# A nanobody against a bacterial PAS domain

The target was a bacterial PAS domain-containing protein, possibly a single domain of a larger chain. The site combined helices, strands and loops, with hydrophobic side chains lying among polar and charged groups.

Target sequence: MDFLTITQHELDNCDPDALDFGVIRMDRSGVVVFYNVAETRISGLSKSQVEGRAFFSEIGICMHNFMVGHKFEQPGDLDELVDYVLTLRMDPTPVTLRLLRQGDEKYQYLLIQPI

Starting nanobody (VHH) sequence: EVQLVESGGGVVQPGGSLRLSCAASGFTFGIYLMSWVRQAPGKGPEWVSSINSDGDLKLYADSVKGRFTISRDNSKNTLYLQMNSLRPEDTALYYCARDLGGFYSNSFDYSSQGTLVTVSS

Co-folded model of the target and the binder:
């Protein structure tokens, strides 16, 4: 499954732990319902630390802005790539983010690929 | 005025323990994520640990995991770092910082001056 081309249907129906890029599956309100193993390796946070929390207000506060978090607050479809630098544990980490939400599906996604 | 004042540094032997404290004033301590950072002689700063505002989410550098414990007492506006099983490589200036970025990007707007921890025989 490819980071750039994976569809929401494929994401909703696969085991995200089988993917080698970071996957944050959220409900439509932004609460994390699945945090995959690849993302735990990127962030250093465990699934139990993140799942059940509102991602942009509790975990990834730095990304609650017009480039990332506010995009999920808008109605309609979302599929956008954003070049970003995370300072994970004070270590600058360039990433490509993919912001993904289609139609009336239950979930929305933040996908993370380190560069 | 935001102030962070640390204490508890000193000289200890390898295997020893120290407890650092960071007293906060001039802001609502209990709503901020806090971090400990250290800087060894001749090296750049190294993130050590972070704790969320409620104290129920803690993250540690691999180099200190299992030996150091971050905690906070919001009723006393105080952040703590319990350092056990200290090693010579833990020798550094330790400071606390208020962190606005959360767990995905540290963004320190205020930090303490630092307290020296020296681990040697």

Every structure and every effect on binding described here was predicted by computation, not measured. Residues are numbered sequentially along each chain, without an antibody scheme.

In the starting model, the nanobody's third binding loop, CDR3, placed Tyr104 among target residues including Tyr35, Glu39, Phe55 and Leu86. Its CDR2 region met target Leu45, Gln49 and Arg53, while its Val37, Trp47 and Phe108 gathered around target Met90. Each new design was made from, and compared with, the best so far, called the working design.

## S53R

The S53R design ranked better and became the working design. Neither serine nor arginine at this CDR2 position made a lasting contact with the target, so the contacts did not explain the gain.

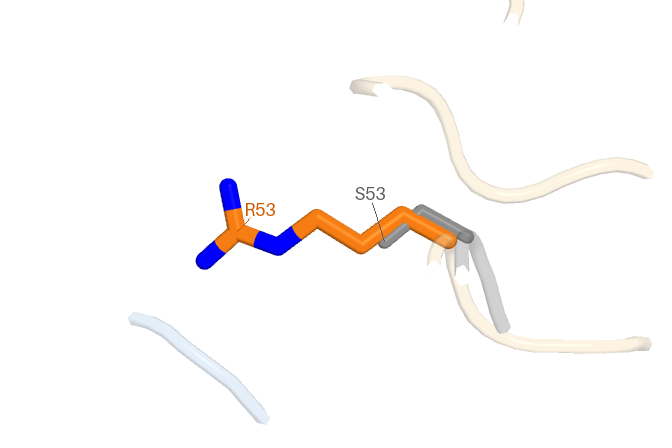
S53R is shown with the old side chain gray and the new one orange; target residues, blue in close-ups, are too distant to appear. The close-ups each come from a single predicted structure, whose polar contacts are dashed; the text goes by what most predictions agree on, which may be fewer bonds.

## N52F+L57E+L59M

N52F+L57E+L59M was predicted to be severely damaging. Binder Asn52 had grazed target Arg53, Leu57 had rested against target Gln49 and Arg53, and Leu59 against target Gly44 and Leu45. The variant could not be placed reliably, so any attraction between the new glutamate and the target's arginine was apparently not enough.

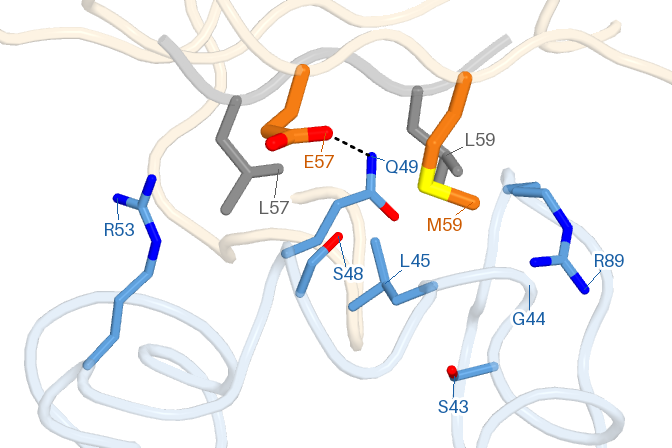
L59M and L57E are shown with target Gly44, Leu45, Gln49 and Arg53.

## L59K+F108T

The L59K+F108T design ranked far worse. Binder Leu59 had covered target Gly44 and Leu45, and Phe108 had lain against target Met90. No dependable complex emerged, plausibly because a charged lysine and a small threonine suited these nonpolar surfaces poorly.

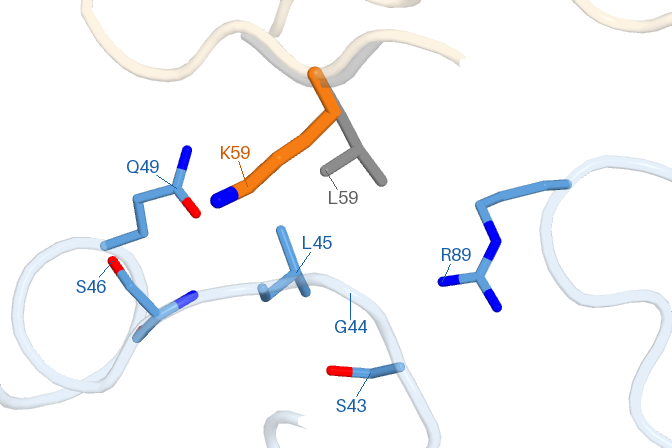
L59K is laid onto the earlier design's pose, near target Gly44, Leu45 and Gln49.

## L57I+L100P+S107N

L57I+L100P+S107N was predicted to improve binding, and all three mutations were carried forward. Binder Ile57 kept leucine's contacts with target Gln49 and Arg53, Pro100 brushed target Ile61 as leucine had, and Asn107 just reached target Thr87.

Binder Gly101 gained a backbone hydrogen bond to target Ile61, while Ser105 lost its contacts with target Thr87 and Asn106 its hydrogen bond to target Met90. Proline may have steadied CDR3, but its contribution was not isolated.

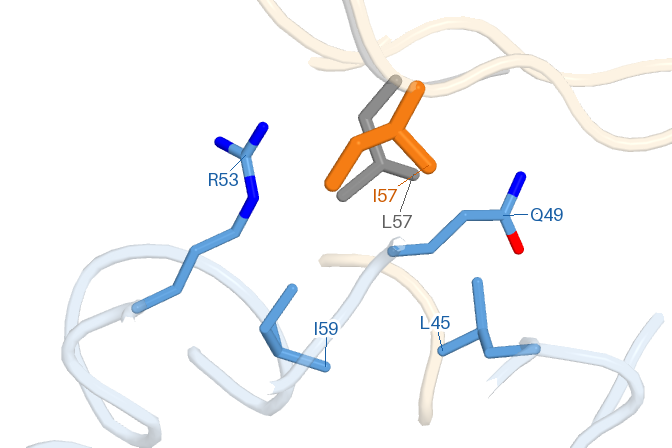
L57I is shown with target Leu45, Gln49, Arg53 and Ile59.

## P100L+N107R

With P100L+N107R, the nanobody ranked far worse. Its Pro100 and Asn107 had only skimmed target Ile61 and Thr87, yet replacing them left the binding mode uncertain. Such light contacts hardly explained the loss, and a change in loop shape may have been responsible.

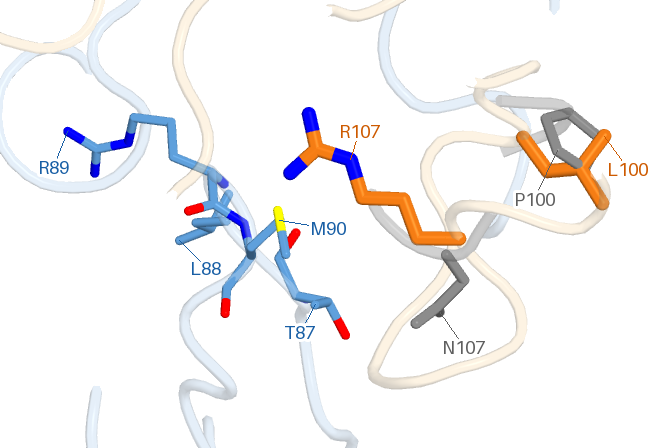
P100L and N107R are overlaid on the earlier design's pose, with target Thr87, Leu88, Arg89 and Met90.

## D56Y+G102F

D56Y+G102F was predicted to impair binding greatly, and it gave no reliable complex. Tyrosine lacked the charge for the salt bridge between binder Asp56 and target Arg53. Phenylalanine added bulk where binder Gly102 had lightly touched target Ile59 and Ile61. Either change could have caused the decline.

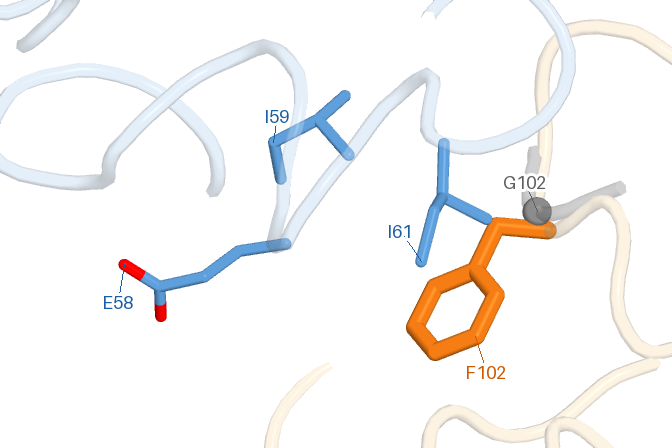
G102F is shown beside target Glu58, Ile59 and Ile61.

## S105L

S105L alone was predicted to be strongly damaging. Binder Ser105 had packed against target Cys62, and leucine reached target Thr87 as well. Binder Asn106 regained its hydrogen bond to target Met90, but Gly101 lost its backbone bond to target Ile61. The larger side chain may have pushed the loop into a poorer fit despite the added contact.

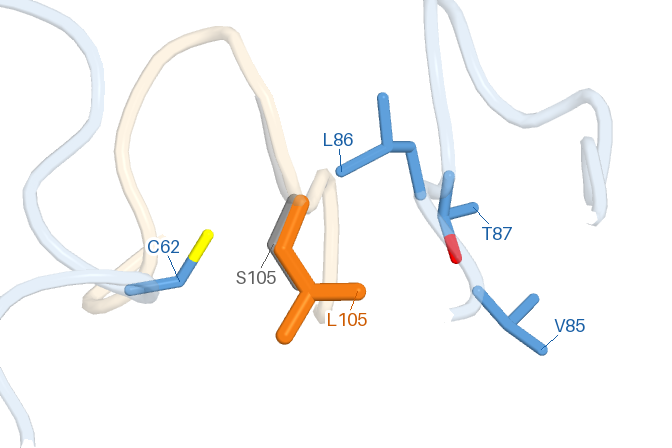
S105L is shown with target Cys62, Val85, Leu86 and Thr87.

## D54K+I57L+N107Y

The combination D54K+I57L+N107Y ranked worse. Binder position 54 had no stable target contact with either charge, and Leu57 met target Gln49 and Arg53 as isoleucine had. Binder Tyr107 lost asparagine's light touch on target Thr87, and the backbone bond from Gly101 to target Ile61 disappeared. No single mutation could be blamed.

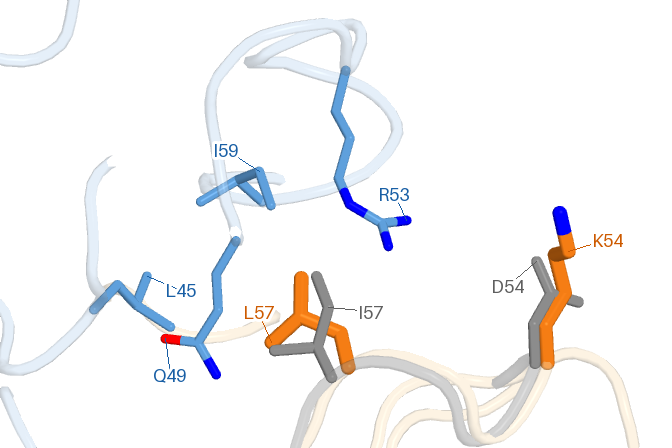
I57L and D54K are shown with target Leu45, Gln49 and Arg53.

## I57V+L59M+F103E

For I57V+L59M+F103E, predicted binding was greatly impaired, and the nanobody's position became uncertain. Its Ile57 had contacted target Gln49 and Arg53, its Leu59 target Leu45, and its Phe103 target Leu45 and Ile59. A carboxylate on that hydrophobic patch was a likely liability, although the other mutations may have contributed.

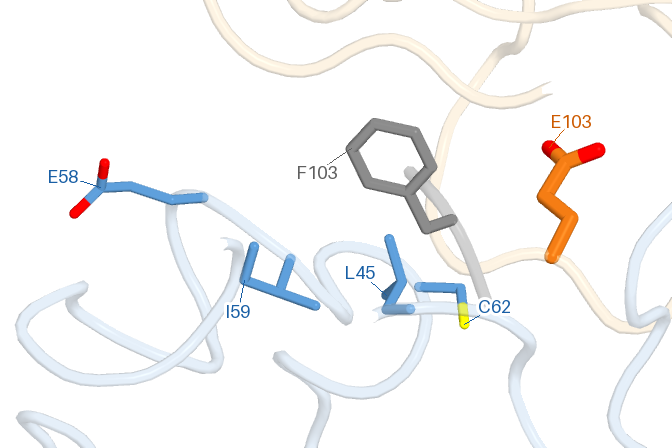
F103E is laid onto the earlier design's pose, beside target Leu45, Glu58 and Ile59.

## K58A+F103H+Y104N

K58A+F103H+Y104N ranked far worse and yielded no trustworthy complex. Binder Lys58 and Phe103 had made backbone hydrogen bonds to target Gln49 and Ile59, which other residues could in principle keep. Histidine, however, was more polar than phenylalanine, and asparagine was probably too short to replace binder Tyr104. That tyrosine had hydrogen-bonded to target Tyr35 and Glu39 within a pocket lined by Phe55, Ile59, Met63, Leu86 and Leu88.

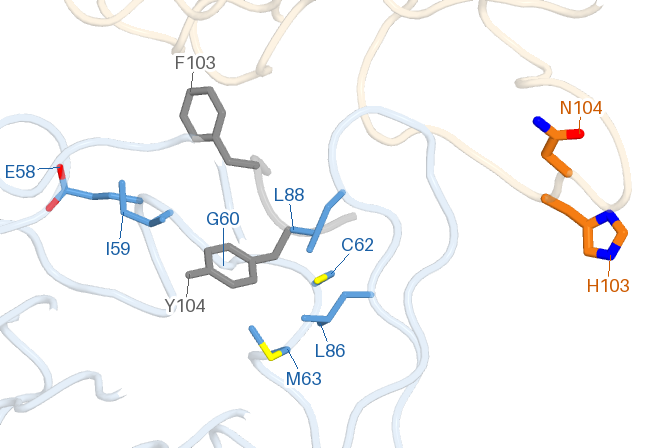
Y104N and F103H are overlaid on the earlier design's pose, with target Ile59, Met63, Leu86 and Leu88.

## F103V+Y104F

The pair F103V+Y104F was predicted to be highly damaging, with no convincing placement on the target. Binder Phe104 retained a ring but lacked the hydroxyl that had bonded to target Tyr35 and Glu39. This suggested a need for a polar tip in the pocket, although binder Val103 also offered less surface to target Leu45 and Ile59.

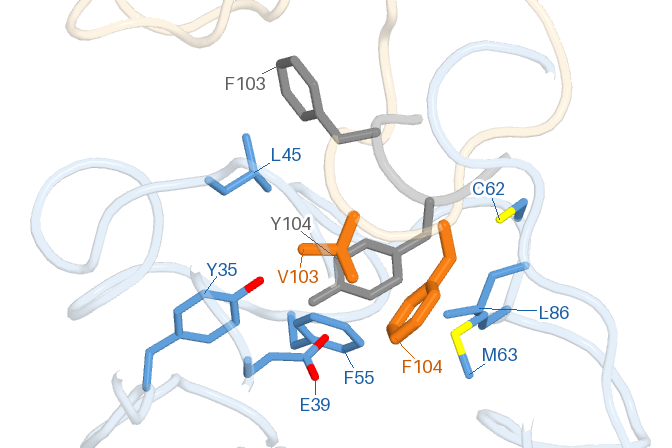
Y104F and F103V are shown with target Tyr35, Glu39, Leu45 and Phe55.

## S105G+N106G

S105G+N106G was predicted to be tolerated, ranking about the same, and was not adopted. Binder Gly105 only brushed target Cys62 and Thr87, where serine had packed against Cys62. Binder Gly106 gave up asparagine's contacts with target Arg89 and Met90 but kept the backbone bond to Thr87. The main chain seemed to matter more here than the side chains.

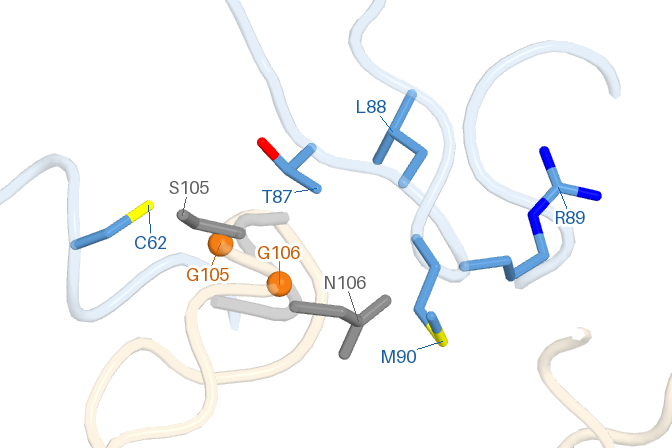
N106G and S105G are shown with target Cys62, Thr87, Arg89 and Met90.

## G30S

G30S left the ranking essentially unchanged and was not carried forward. Neither residue at this CDR1 position engaged the target consistently. Elsewhere, binder Asn107 gained packing and a hydrogen bond with target Thr87, without evident benefit.

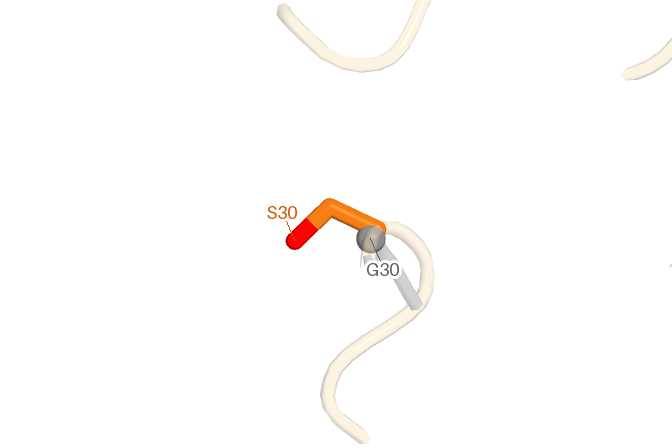
G30S is shown with no target residue near enough to draw.

## G102I+N106Q

The design carrying G102I+N106Q ranked far worse and could not be positioned with confidence. Binder Gly102 had grazed target Ile59 and Ile61, while Asn106 had engaged target Thr87, Arg89 and Met90. Branched isoleucine may have crowded the loop, or the longer glutamine may have fitted poorly.

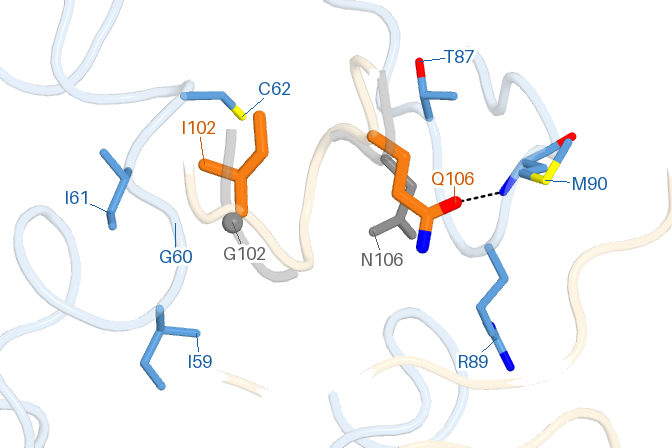
N106Q and G102I are shown with target Ile59, Ile61, Thr87 and Met90.

## I57L+N107S

I57L+N107S, which restored two starting residues, was predicted to impair binding. Binder Leu57 still lay against target Gln49 and Arg53, whereas Ser107 lost the faint contact with target Thr87. At least one of the binder's Ile57 and Asn107 therefore appeared useful, though the contacts barely distinguished the designs.

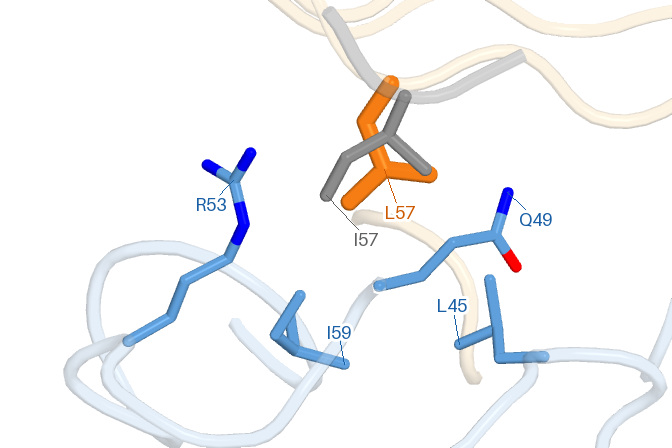
I57L is shown beside target Leu45, Gln49, Arg53 and Ile59.

## K58S+P100M+G102W

K58S+P100M+G102W was predicted to be very damaging. Binder Ser58 kept the backbone bond to target Gln49, and Met100 the slight contact with target Ile61. Binder Trp102 packed against target Glu58 and Ile61, but neighbouring Gly101 lost its backbone bonds to target Ile61 and Cys62. The large ring, the loss of proline, or both may have displaced the main chain.

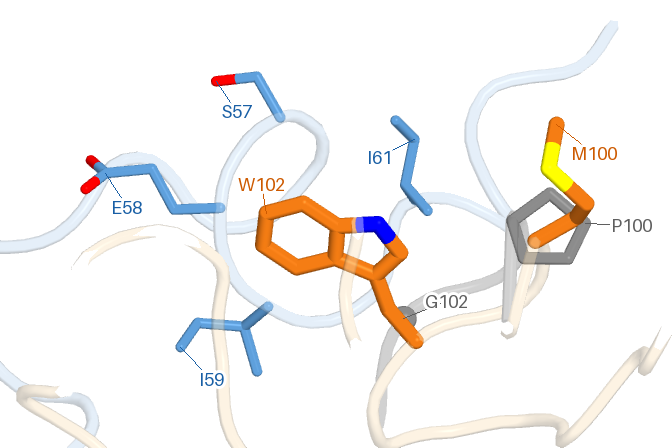
G102W and P100M are shown with target Ser57, Glu58, Ile59 and Ile61.

## L33V+S105G

L33V+S105G was predicted to be advantageous and became the working design. In CDR1, Val33 lightly touched target Ile61, where leucine had made no lasting contact. Binder Gly105 exchanged serine's packing against target Cys62 for a backbone hydrogen bond with target Thr87.

Binder Asn106 regained its bond to target Met90, while Gly101 and Phe103 lost backbone bonds to target Ile61 and Ile59, respectively. Glycine may have let the loop settle against the target's strand. However, S105G had been neutral alongside N106G, so neither new mutation could take sole credit.

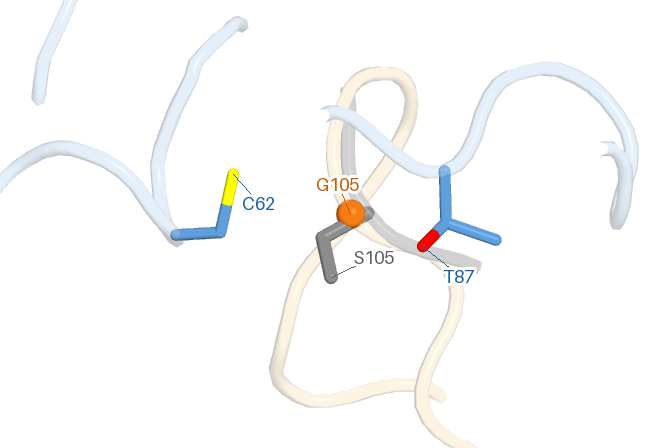
S105G is shown with target Cys62 and Thr87.

## G101Y+G102L

G101Y+G102L ranked far worse, and its binding mode was unresolved. Binder Gly101 had formed a backbone hydrogen bond with target Cys62, while Gly102 had no persistent contact. The loop may have needed glycine's small size or conformational freedom at one or both positions.

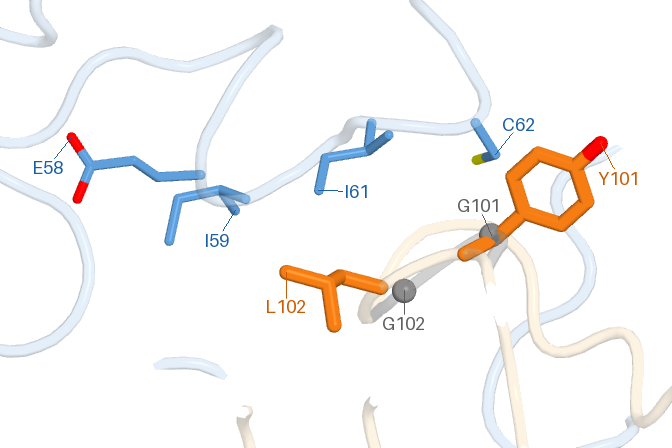
G101Y and G102L are shown with target Glu58, Ile59, Ile61 and Cys62.

## The final design: L33V+S53R+L57I+L100P+S105G+S107N

The best design overall was the one completed by L33V+S105G. It ranked far better than the starting nanobody, and its interface was predicted with confidence.

Final sequence: EVQLVESGGGVVQPGGSLRLSCAASGFTFGIYVMSWVRQAPGKGPEWVSSINRDGDIKLYADSVKGRFTISRDNSKNTLYLQMNSLRPEDTALYYCARDPGGFYGNNFDYSSQGTLVTVSS

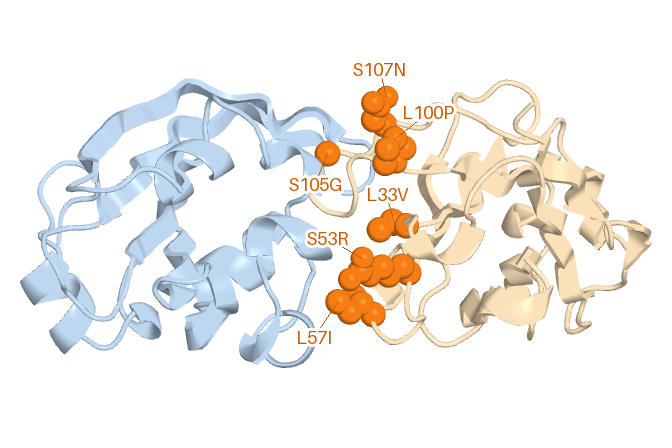
The final complex is shown with the target pale blue, the binder pale orange and the side chains that differ from the start as orange spheres.

## What this target asked of a binder

The predictions favored a tyrosine at binder position 104, with its ring in the hydrophobic pocket and its hydroxyl reaching target Tyr35 and Glu39. Around it they favored close main-chain pairing, from binder Gly101 to target Cys62 and from binder Gly105 and Asn106 to target Thr87. Binder Val33, Arg53, Pro100 and Asn107 accompanied gains while making little or no contact.

Beyond the pocket, the preferred designs kept hydrophobic binder residues on nonpolar target side chains: Leu59 and Phe103 on target Leu45, and Val37, Trp47 and Phe108 around target Met90. An acidic residue, binder Asp56, paired with target Arg53, with binder Ile57 packed alongside.

The predictions disfavored leucine at binder position 105. They also disfavored designs that enlarged the binder's Gly101 or Gly102, replaced its Asp56, Pro100 or Tyr104, or put charge at positions 57, 59 or 103, although those changes were only tested together with others.